Designing a minibinder for an Actinomycetes monooxygenase family protein

An arginine sits on a loop beside a largely hydrophobic patch of the target, an antibiotic biosynthesis monooxygenase family protein from Actinomycetes.

Target sequence: MIVELAALRVAAADGAAFESAFAEADGIYRRARGWHSARLLRCVEDETRYVIEATWDHIEDQTVTFAKDGLLDEFLALVGSLFVGRPELLHYEPVGSELRRAKVADAP

Starting 79-residue minibinder: MIRERILEMWEISQREGTGAVFDVIDEFITEAARRGDREALERIKATIIELIENANPSPNDGFVLRFYLQKAKDAIAAL

The predicted pose of the binder on its target:
């Protein structure tokens, strides 16, 4: 499993439009080989900052196949005009077990 | 001059491991759009496509090139 974190900026006035456009990207992502999830995060400290958190089977599914299949171009046509400056992408692999609180069902 | 400058900066950026070429591309798109210069925007777009297809960019650089390709397309559409 690979975690993509794409950091980007959007002008405050365009935030609602960007958030709505990102929701429409579901149709693009669902056609992507190896894709599992995507979530848009808005920075609490600075509302102009966003991160797209997405998960993939393999890094090449995002870095190669998503572009080769034309889906990256569709994604950028949908949301790219709203970006201030260029996005910055990095890809991560989870290490070790996830640290988390036990399920609520285990509580009284 | 647009093409030659972008290609020169691409080589420098690859040699130095930086994104300096992308700042140049952004400046060229911004200035050409400000002037309504369709011919300049089309030349920038074509040069970006040339890099994507022929320069064997890293995956991350390929993504950033495609981001600027879309920016050039949007600027042309807005003329």
């Amino acid at each position: 499993m690979i975690v993509e974190l794409a950091a980007l900026r959007v002008a405050a006035a365009d935030g609602a439009a960007f958030e709505s456009a990102f929701a429409e990207a579901d149709g693009i992502y669902r056609r992507a080989r190896g894709w599992h999830s995507a979530r848009l995060l808005r920075c609490v400290e600075d509302e102009t900052r966003y991160v797209i958190e997405a998960t993939w089977d393999h890094i090449e599914d995002q870095t190669v196949t998503f572009a080769k299949d034309g889906l990256l171009d569709e994604f950028l046509a949908l949301v790219g005009s709203l970006f201030v400056g260029r996005p910055e992408l990095l890809h991560y692999e989870p290490v070790g077990s996830e640290l988390r609180r036990a399920k609520v069902a285990d509580a009284p | 001059m647009i093409r030659e400058r972008i290609l020169e900066m691409w080589e420098i950026s690859q040699r130095e491991g930086t994104g300096a070429v992308f700042d140049v591309i952004d400046e060229f798109i911004t200035e050409a759009a400000r002037r309504g210069d369709r011919e300049a925007l089309e030349r920038i777009k074509a040069t970006i496509i040339e890099l994507i297809e022929n320069a064997n960019p890293s995956p991350n650089d390929g993504f950033v090139l495609r981001f600027y390709l879309q920016k050039a397309k949007d600027a042309i559409a807005a003329l």

That arginine, target Arg86, formed a salt bridge with binder Asp23 and touched Phe22, both on helix 2. The binder's helix 4 added Val64, Phe67 and Tyr68 around it and covered the neighboring patch. All structures and binding effects here were computed, and only experiments could confirm them.

Trial 1. The Phe22→Tyr/Arg66→Ile/Gln70→Ala variant was predicted to bind worse than the start. Binder Phe22 had touched target Arg86, Arg66 had paired with target Asp73, and Gln70 had rested on target Leu76 and Ala77. The variant could not be placed reliably, so its contacts were unknown.

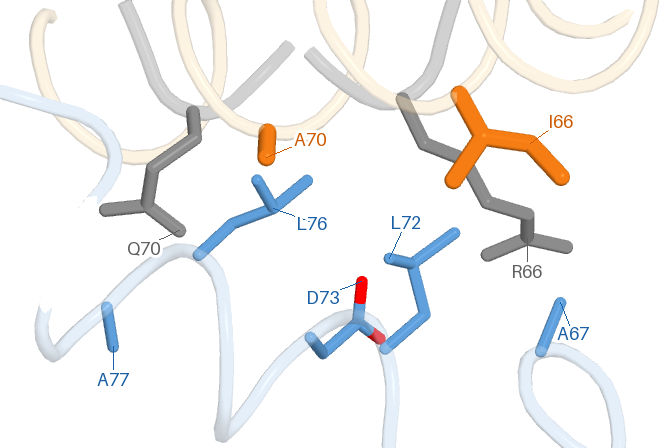
Arg66→Ile/Gln70→Ala near target Asp73, Leu76 and Ala77, with old side chains gray, new ones orange and target residues blue. Here and below, any dashes link polar atoms that lie close in one sampled model; the text follows the consensus of the predictions, so the two can differ.

Trial 2. Placed in the running best, still the starting design, Phe63→Leu/Phe67→Glu seemed highly unfavorable to predicted binding. The two rings had covered target residues including Leu72, Phe83, Pro87 and Leu89. No dependable complex emerged, but shrinking one side chain and charging the other plausibly suited this greasy surface poorly.

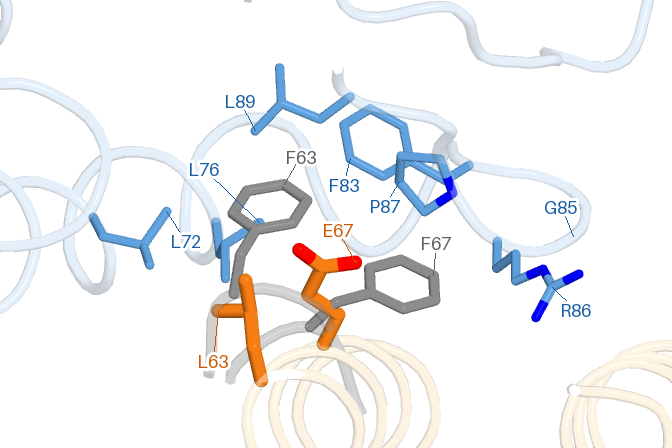
Phe63→Leu/Phe67→Glu near target Leu72, Phe83, Pro87 and Leu89.

Trial 3. With Pro59→Tyr/Phe67→Ala/Gln70→Leu applied, expected binding was greatly reduced, and the binder's placement was uncertain. Binder Pro59 had met target Thr63, while Phe67 had lain along the Arg86 loop. Removal of that ring was again a suspect, though not isolated.

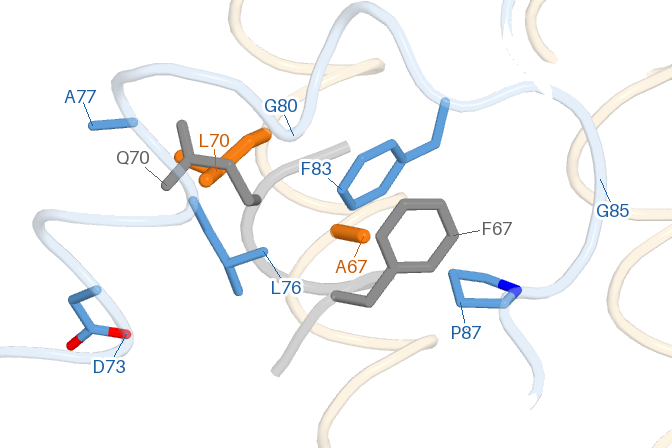
Phe67→Ala/Gln70→Leu near target Leu76, Ala77, Phe83 and Pro87.

Trial 4. For Gly19→Tyr/Pro59→Leu, the computed verdict was an impaired binder. Gly19, on binder helix 2, had grazed target Arg86, and Pro59 had touched target Thr63. Added bulk may have crowded either spot, but there was no trustworthy structure to check.

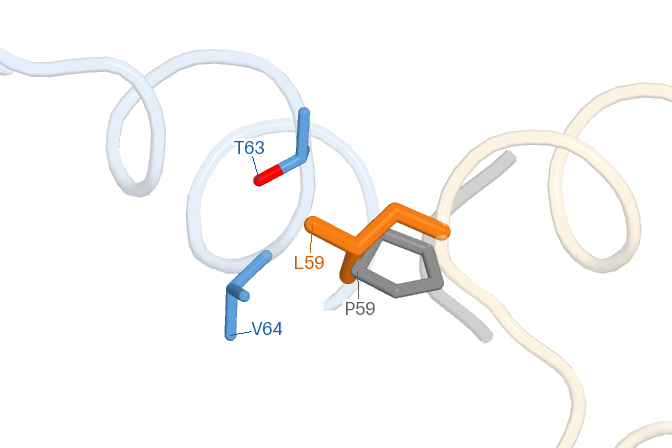
Pro59→Leu near target Thr63 and Val64.

Trial 5. Arg66→His/Gln70→Trp seemed highly favorable to modelled binding and gave a new running best. Binder His66 stayed against target Ala67 and Leu72 but lost the salt bridge to Asp73, which binder Lys73 took up. Trp70 reached beyond target Leu76 and Ala77 to Gly80 and Ser81. Glycine leaves room on a helix for a broad ring, a likely source of the gain, although both replacements arrived together. Binder Pro59 also shifted from target Thr63 to Ile59.

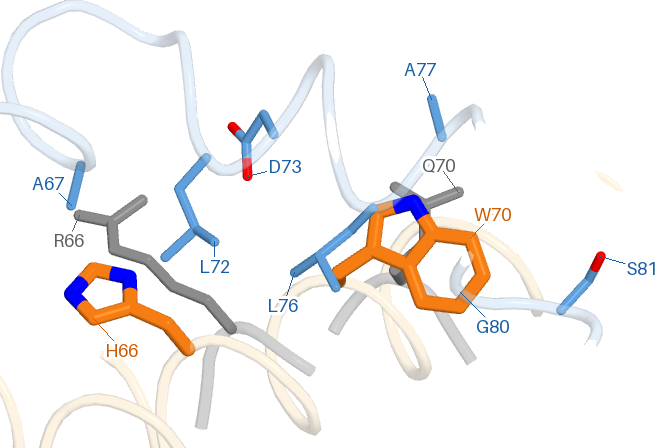
Arg66→His/Gln70→Trp near target Leu72, Asp73, Leu76, Gly80 and Ser81.

Trial 6. With Phe22→Gln/Val64→Ala/Trp70→Asn applied, predicted binding fell sharply. Binder Gln22 gained a hydrogen bond to target Arg86, but Ala64 lost touch with it, and Asn70 reached only target Leu76. The Lys73 salt bridge also disappeared. New hydrogen bonding apparently could not repay these losses.

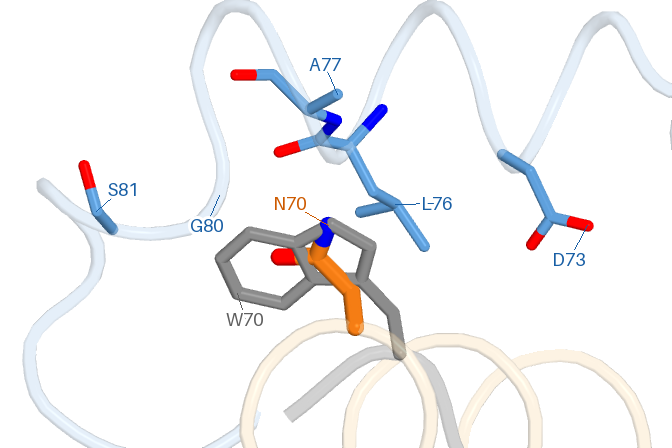
Trp70→Asn near target Leu76, Ala77, Gly80 and Ser81.

Trial 7. The Arg43→Glu/Ala55→Ser/Gly62→Arg variant was predicted to be an improved binder and was carried forward. Arg62, on binder helix 4, leaned against target Thr63, where glycine had made no lasting contact. Binder positions 43 and 55 stayed off the interface, though indirect contributions remained possible.

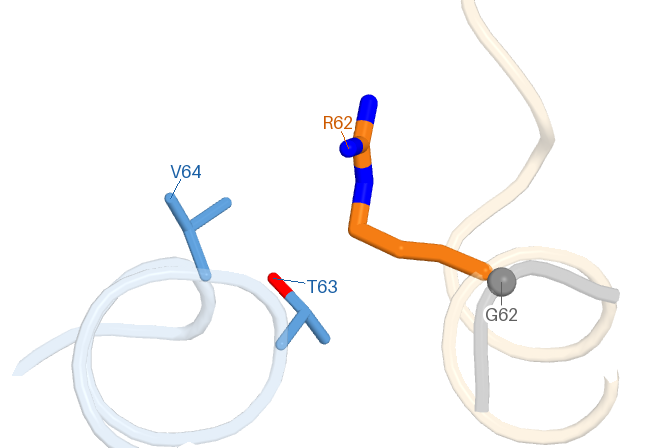
Gly62→Arg near target Thr63 and Val64.

Trial 8. In the running best, Phe22→Leu/Asn60→Asp/Phe63→Tyr appeared unfavorable to computed binding. Binder Leu22 and Tyr63 kept their predecessors' partners, while Asp60 lost asparagine's hydrogen bond to the backbone of target Leu89. A charge or hydroxyl beside the target's leucines may have been costly.

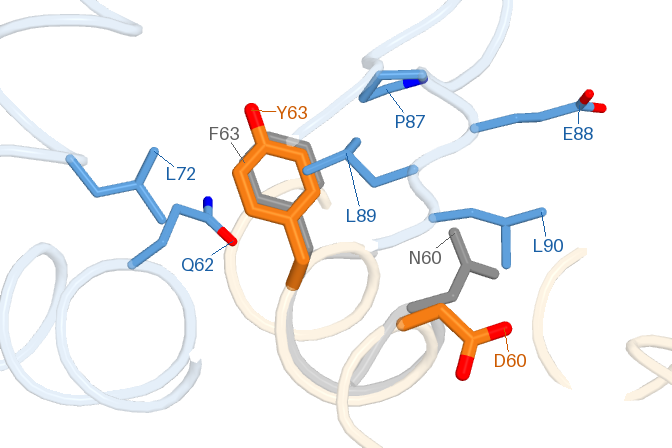
Asn60→Asp/Phe63→Tyr near target Leu72, Pro87, Leu89 and Leu90.

Trial 9. With Pro59→Arg/Asn60→Lys/Arg62→Val applied, expected binding was roughly maintained, and the running best stood. Binder Arg59 gained target Thr63 and a salt bridge to Glu60. Lys60 traded target Leu89 for Leu90, and Val62 only brushed Thr63. Gains and losses perhaps cancelled.

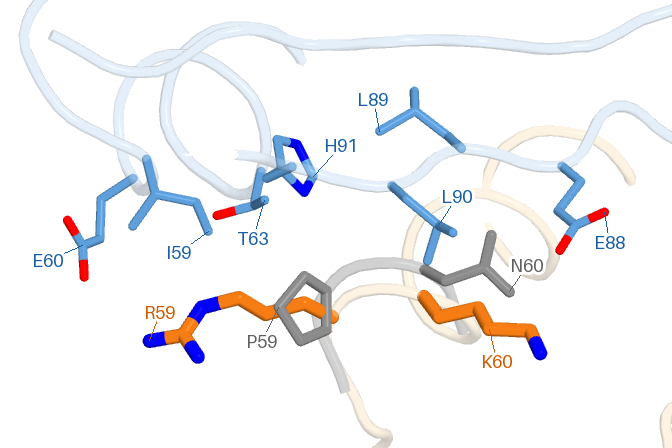
Pro59→Arg/Asn60→Lys near target Ile59, Glu60, Thr63 and Leu90.

Trial 10. Thr18→Asn/Ala72→Val seemed inconsequential for predicted binding and was not kept. Neither binder position, one in a loop and one on helix 4, engaged the target steadily before or after.

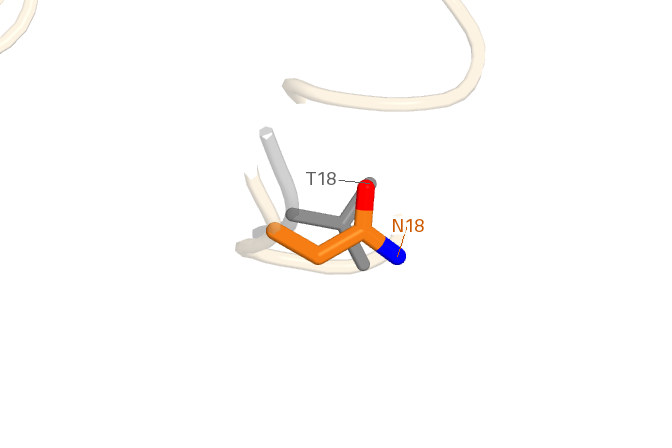
Thr18→Asn, with no target residue close enough to draw.

Trial 11. For Asp23→Ile/Phe67→His/Trp70→Phe, the computed verdict was a severely impaired binder. Target Arg86 lost its salt bridge and its contacts with binder positions 67 and 68, while Phe70 fell short of target Ser81. Uncovering the arginine probably contributed.

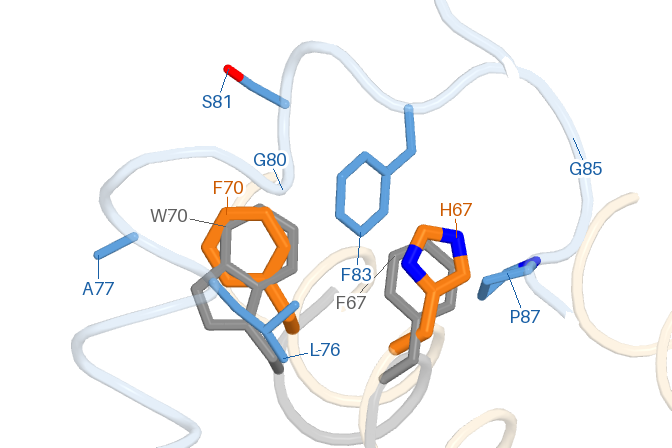
Phe67→His/Trp70→Phe near target Leu76, Gly80, Phe83 and Pro87.

Trial 12. With Thr18→Asn/Ile52→Leu/Asn60→Ala applied, modelled binding was enhanced, and this became the running best. Binder Ala60 gave up the hydrogen bond to target Leu89 and merely skimmed that strand, while positions 18 and 52 stayed off the interface. Elsewhere, Phe67 gained target Leu76 and Trp70 gained target Asp73. Helix 4 may have settled more snugly, but the contacts did not clearly explain the gain.

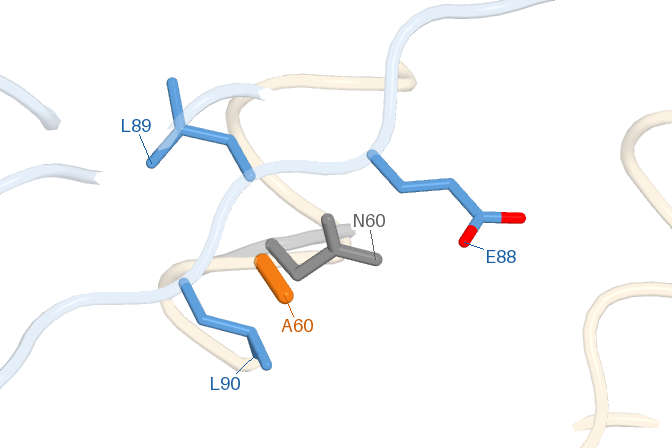
Asn60→Ala near target Glu88, Leu89 and Leu90.

Trial 13. The Asp23→Trp/Val64→Leu/Tyr68→Asp variant was predicted to be a far poorer binder. Its Trp23 and Leu64 still touched target Arg86, but the salt bridge was gone, and Asp68 lost tyrosine's contact there. An acid at position 68 apparently could not stand in for one at 23.

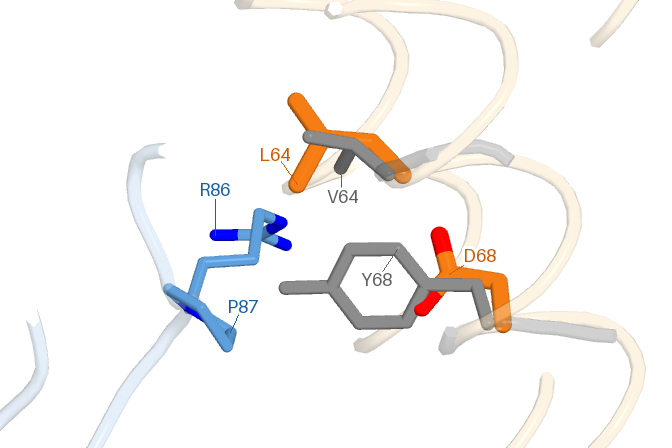
Val64→Leu/Tyr68→Asp near target Arg86 and Pro87.

Trial 14. Ile44→Thr/Arg62→Gly/Trp70→Gln seemed strongly unfavorable to expected binding. Binder Gly62 let go of target Thr63, and Gln70 kept target Leu76 and Ala77 but lost Asp73 and Gly80. The smaller footprint was a likely cause, though Thr44, off the interface on helix 3, might have disturbed the binder's fold.

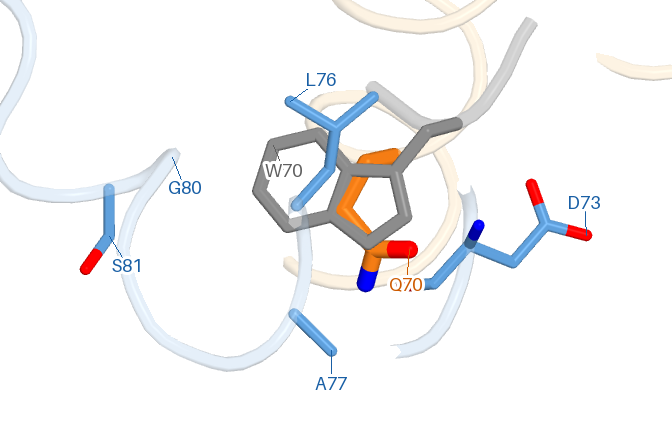
Trp70→Gln near target Asp73, Leu76, Ala77 and Gly80.

Trial 15. With Phe22→Ala/Asp23→Lys/Trp70→Phe applied, computed binding dropped steeply. Binder Ala22 scarcely reached target Arg86, and Lys23 replaced the arginine's acidic partner with a like charge. Phe70 lost target Asp73, and Arg62 slipped off target Thr63, suggesting a loosening across the site.

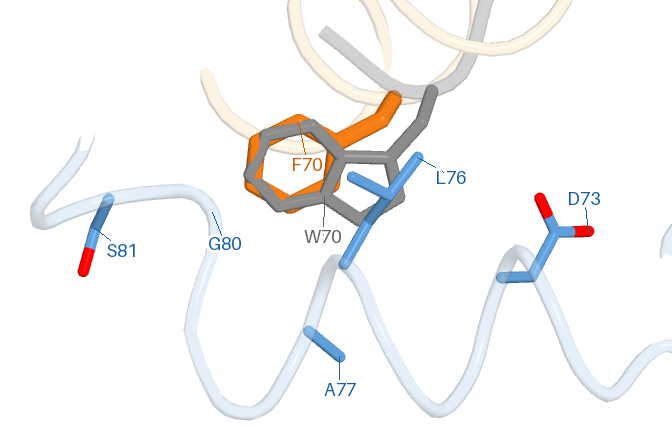
Trp70→Phe near target Asp73, Leu76, Ala77 and Gly80.

Trial 16. For Asp23→Ser/Ala60→Pro/Phe63→Trp, the predicted verdict was a much weaker binder. Its Trp63 kept the same partners and Pro60 met target Leu90, but Ser23 only grazed target Arg86. The missing salt bridge was the most visible explanation, although strain from the other replacements was possible.

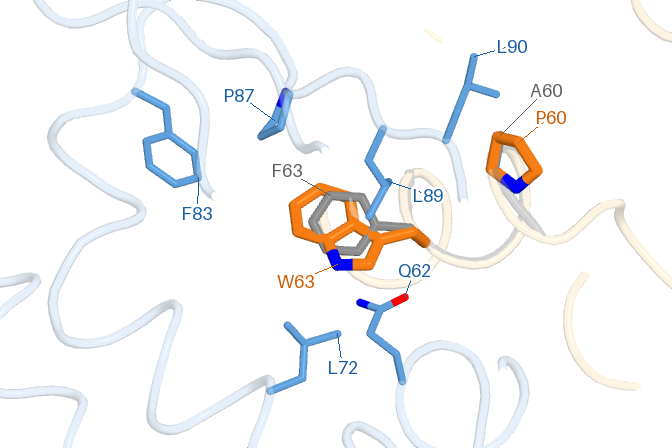
Ala60→Pro/Phe63→Trp near target Leu72, Pro87, Leu89 and Leu90.

Trial 17. Arg62→Gly/His66→Arg/Trp70→Gln, which restored starting residues, appeared very unfavorable to modelled binding. Binder Arg66 regained the salt bridge to target Asp73 as Lys73 lost it, while Gly62 released target Thr63 and Gln70 released target Gly80. This echoed trial 14, suggesting that Arg66 could not rescue the lost packing.

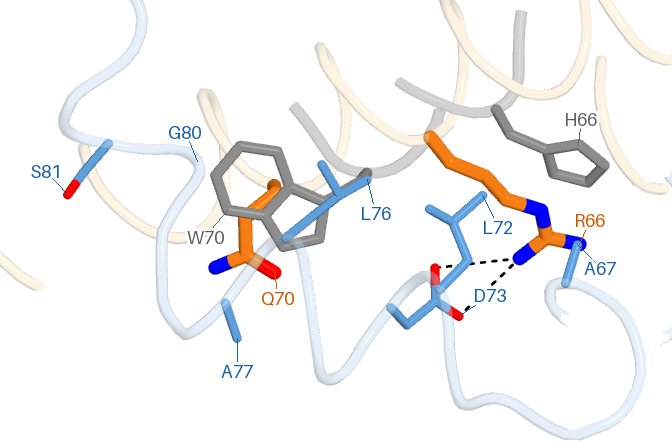
His66→Arg/Trp70→Gln near target Leu72, Asp73, Leu76 and Gly80.

The best design overall came from trial 12 and was predicted to bind far better than the start. It carried Thr18→Asn/Arg43→Glu/Ile52→Leu/Ala55→Ser/Asn60→Ala/Gly62→Arg/Arg66→His/Gln70→Trp.

Final sequence: MIRERILEMWEISQREGNGAVFDVIDEFITEAARRGDREALEEIKATIIELLENSNPSPADRFVLHFYLWKAKDAIAAL

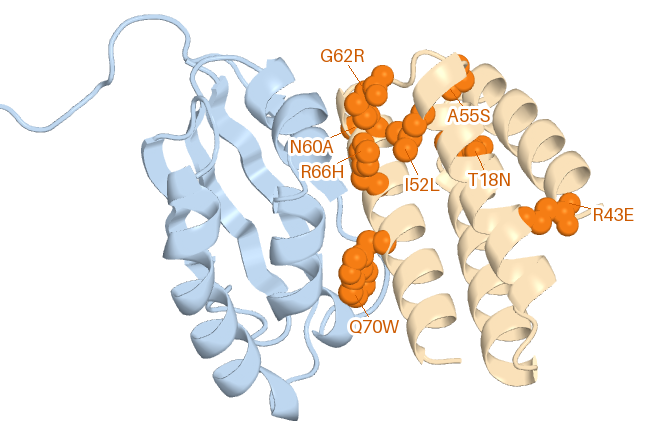
The final complex, with the target pale blue, the binder pale orange and side chains that differ from the start as orange spheres.

The predictions favored a binder that met target Arg86 with an acid, Asp23, and surrounded it with Phe22, Val64, Phe67 and Tyr68. They favored phenylalanines at binder positions 63 and 67 over the hydrophobic patch, and a broad tryptophan at 70 across target Leu76, Ala77 and Gly80. Alongside these, binder His66 covered target Ala67 and Leu72, Lys73 paired with target Asp73, and Arg62 reached target Thr63. A small alanine sufficed at binder position 60.

The changes to avoid, on these predictions, were removing the binder's acid at 23, shrinking Trp70, or making position 67 small or polar. Each came with other replacements, so these were recurring patterns rather than isolated effects.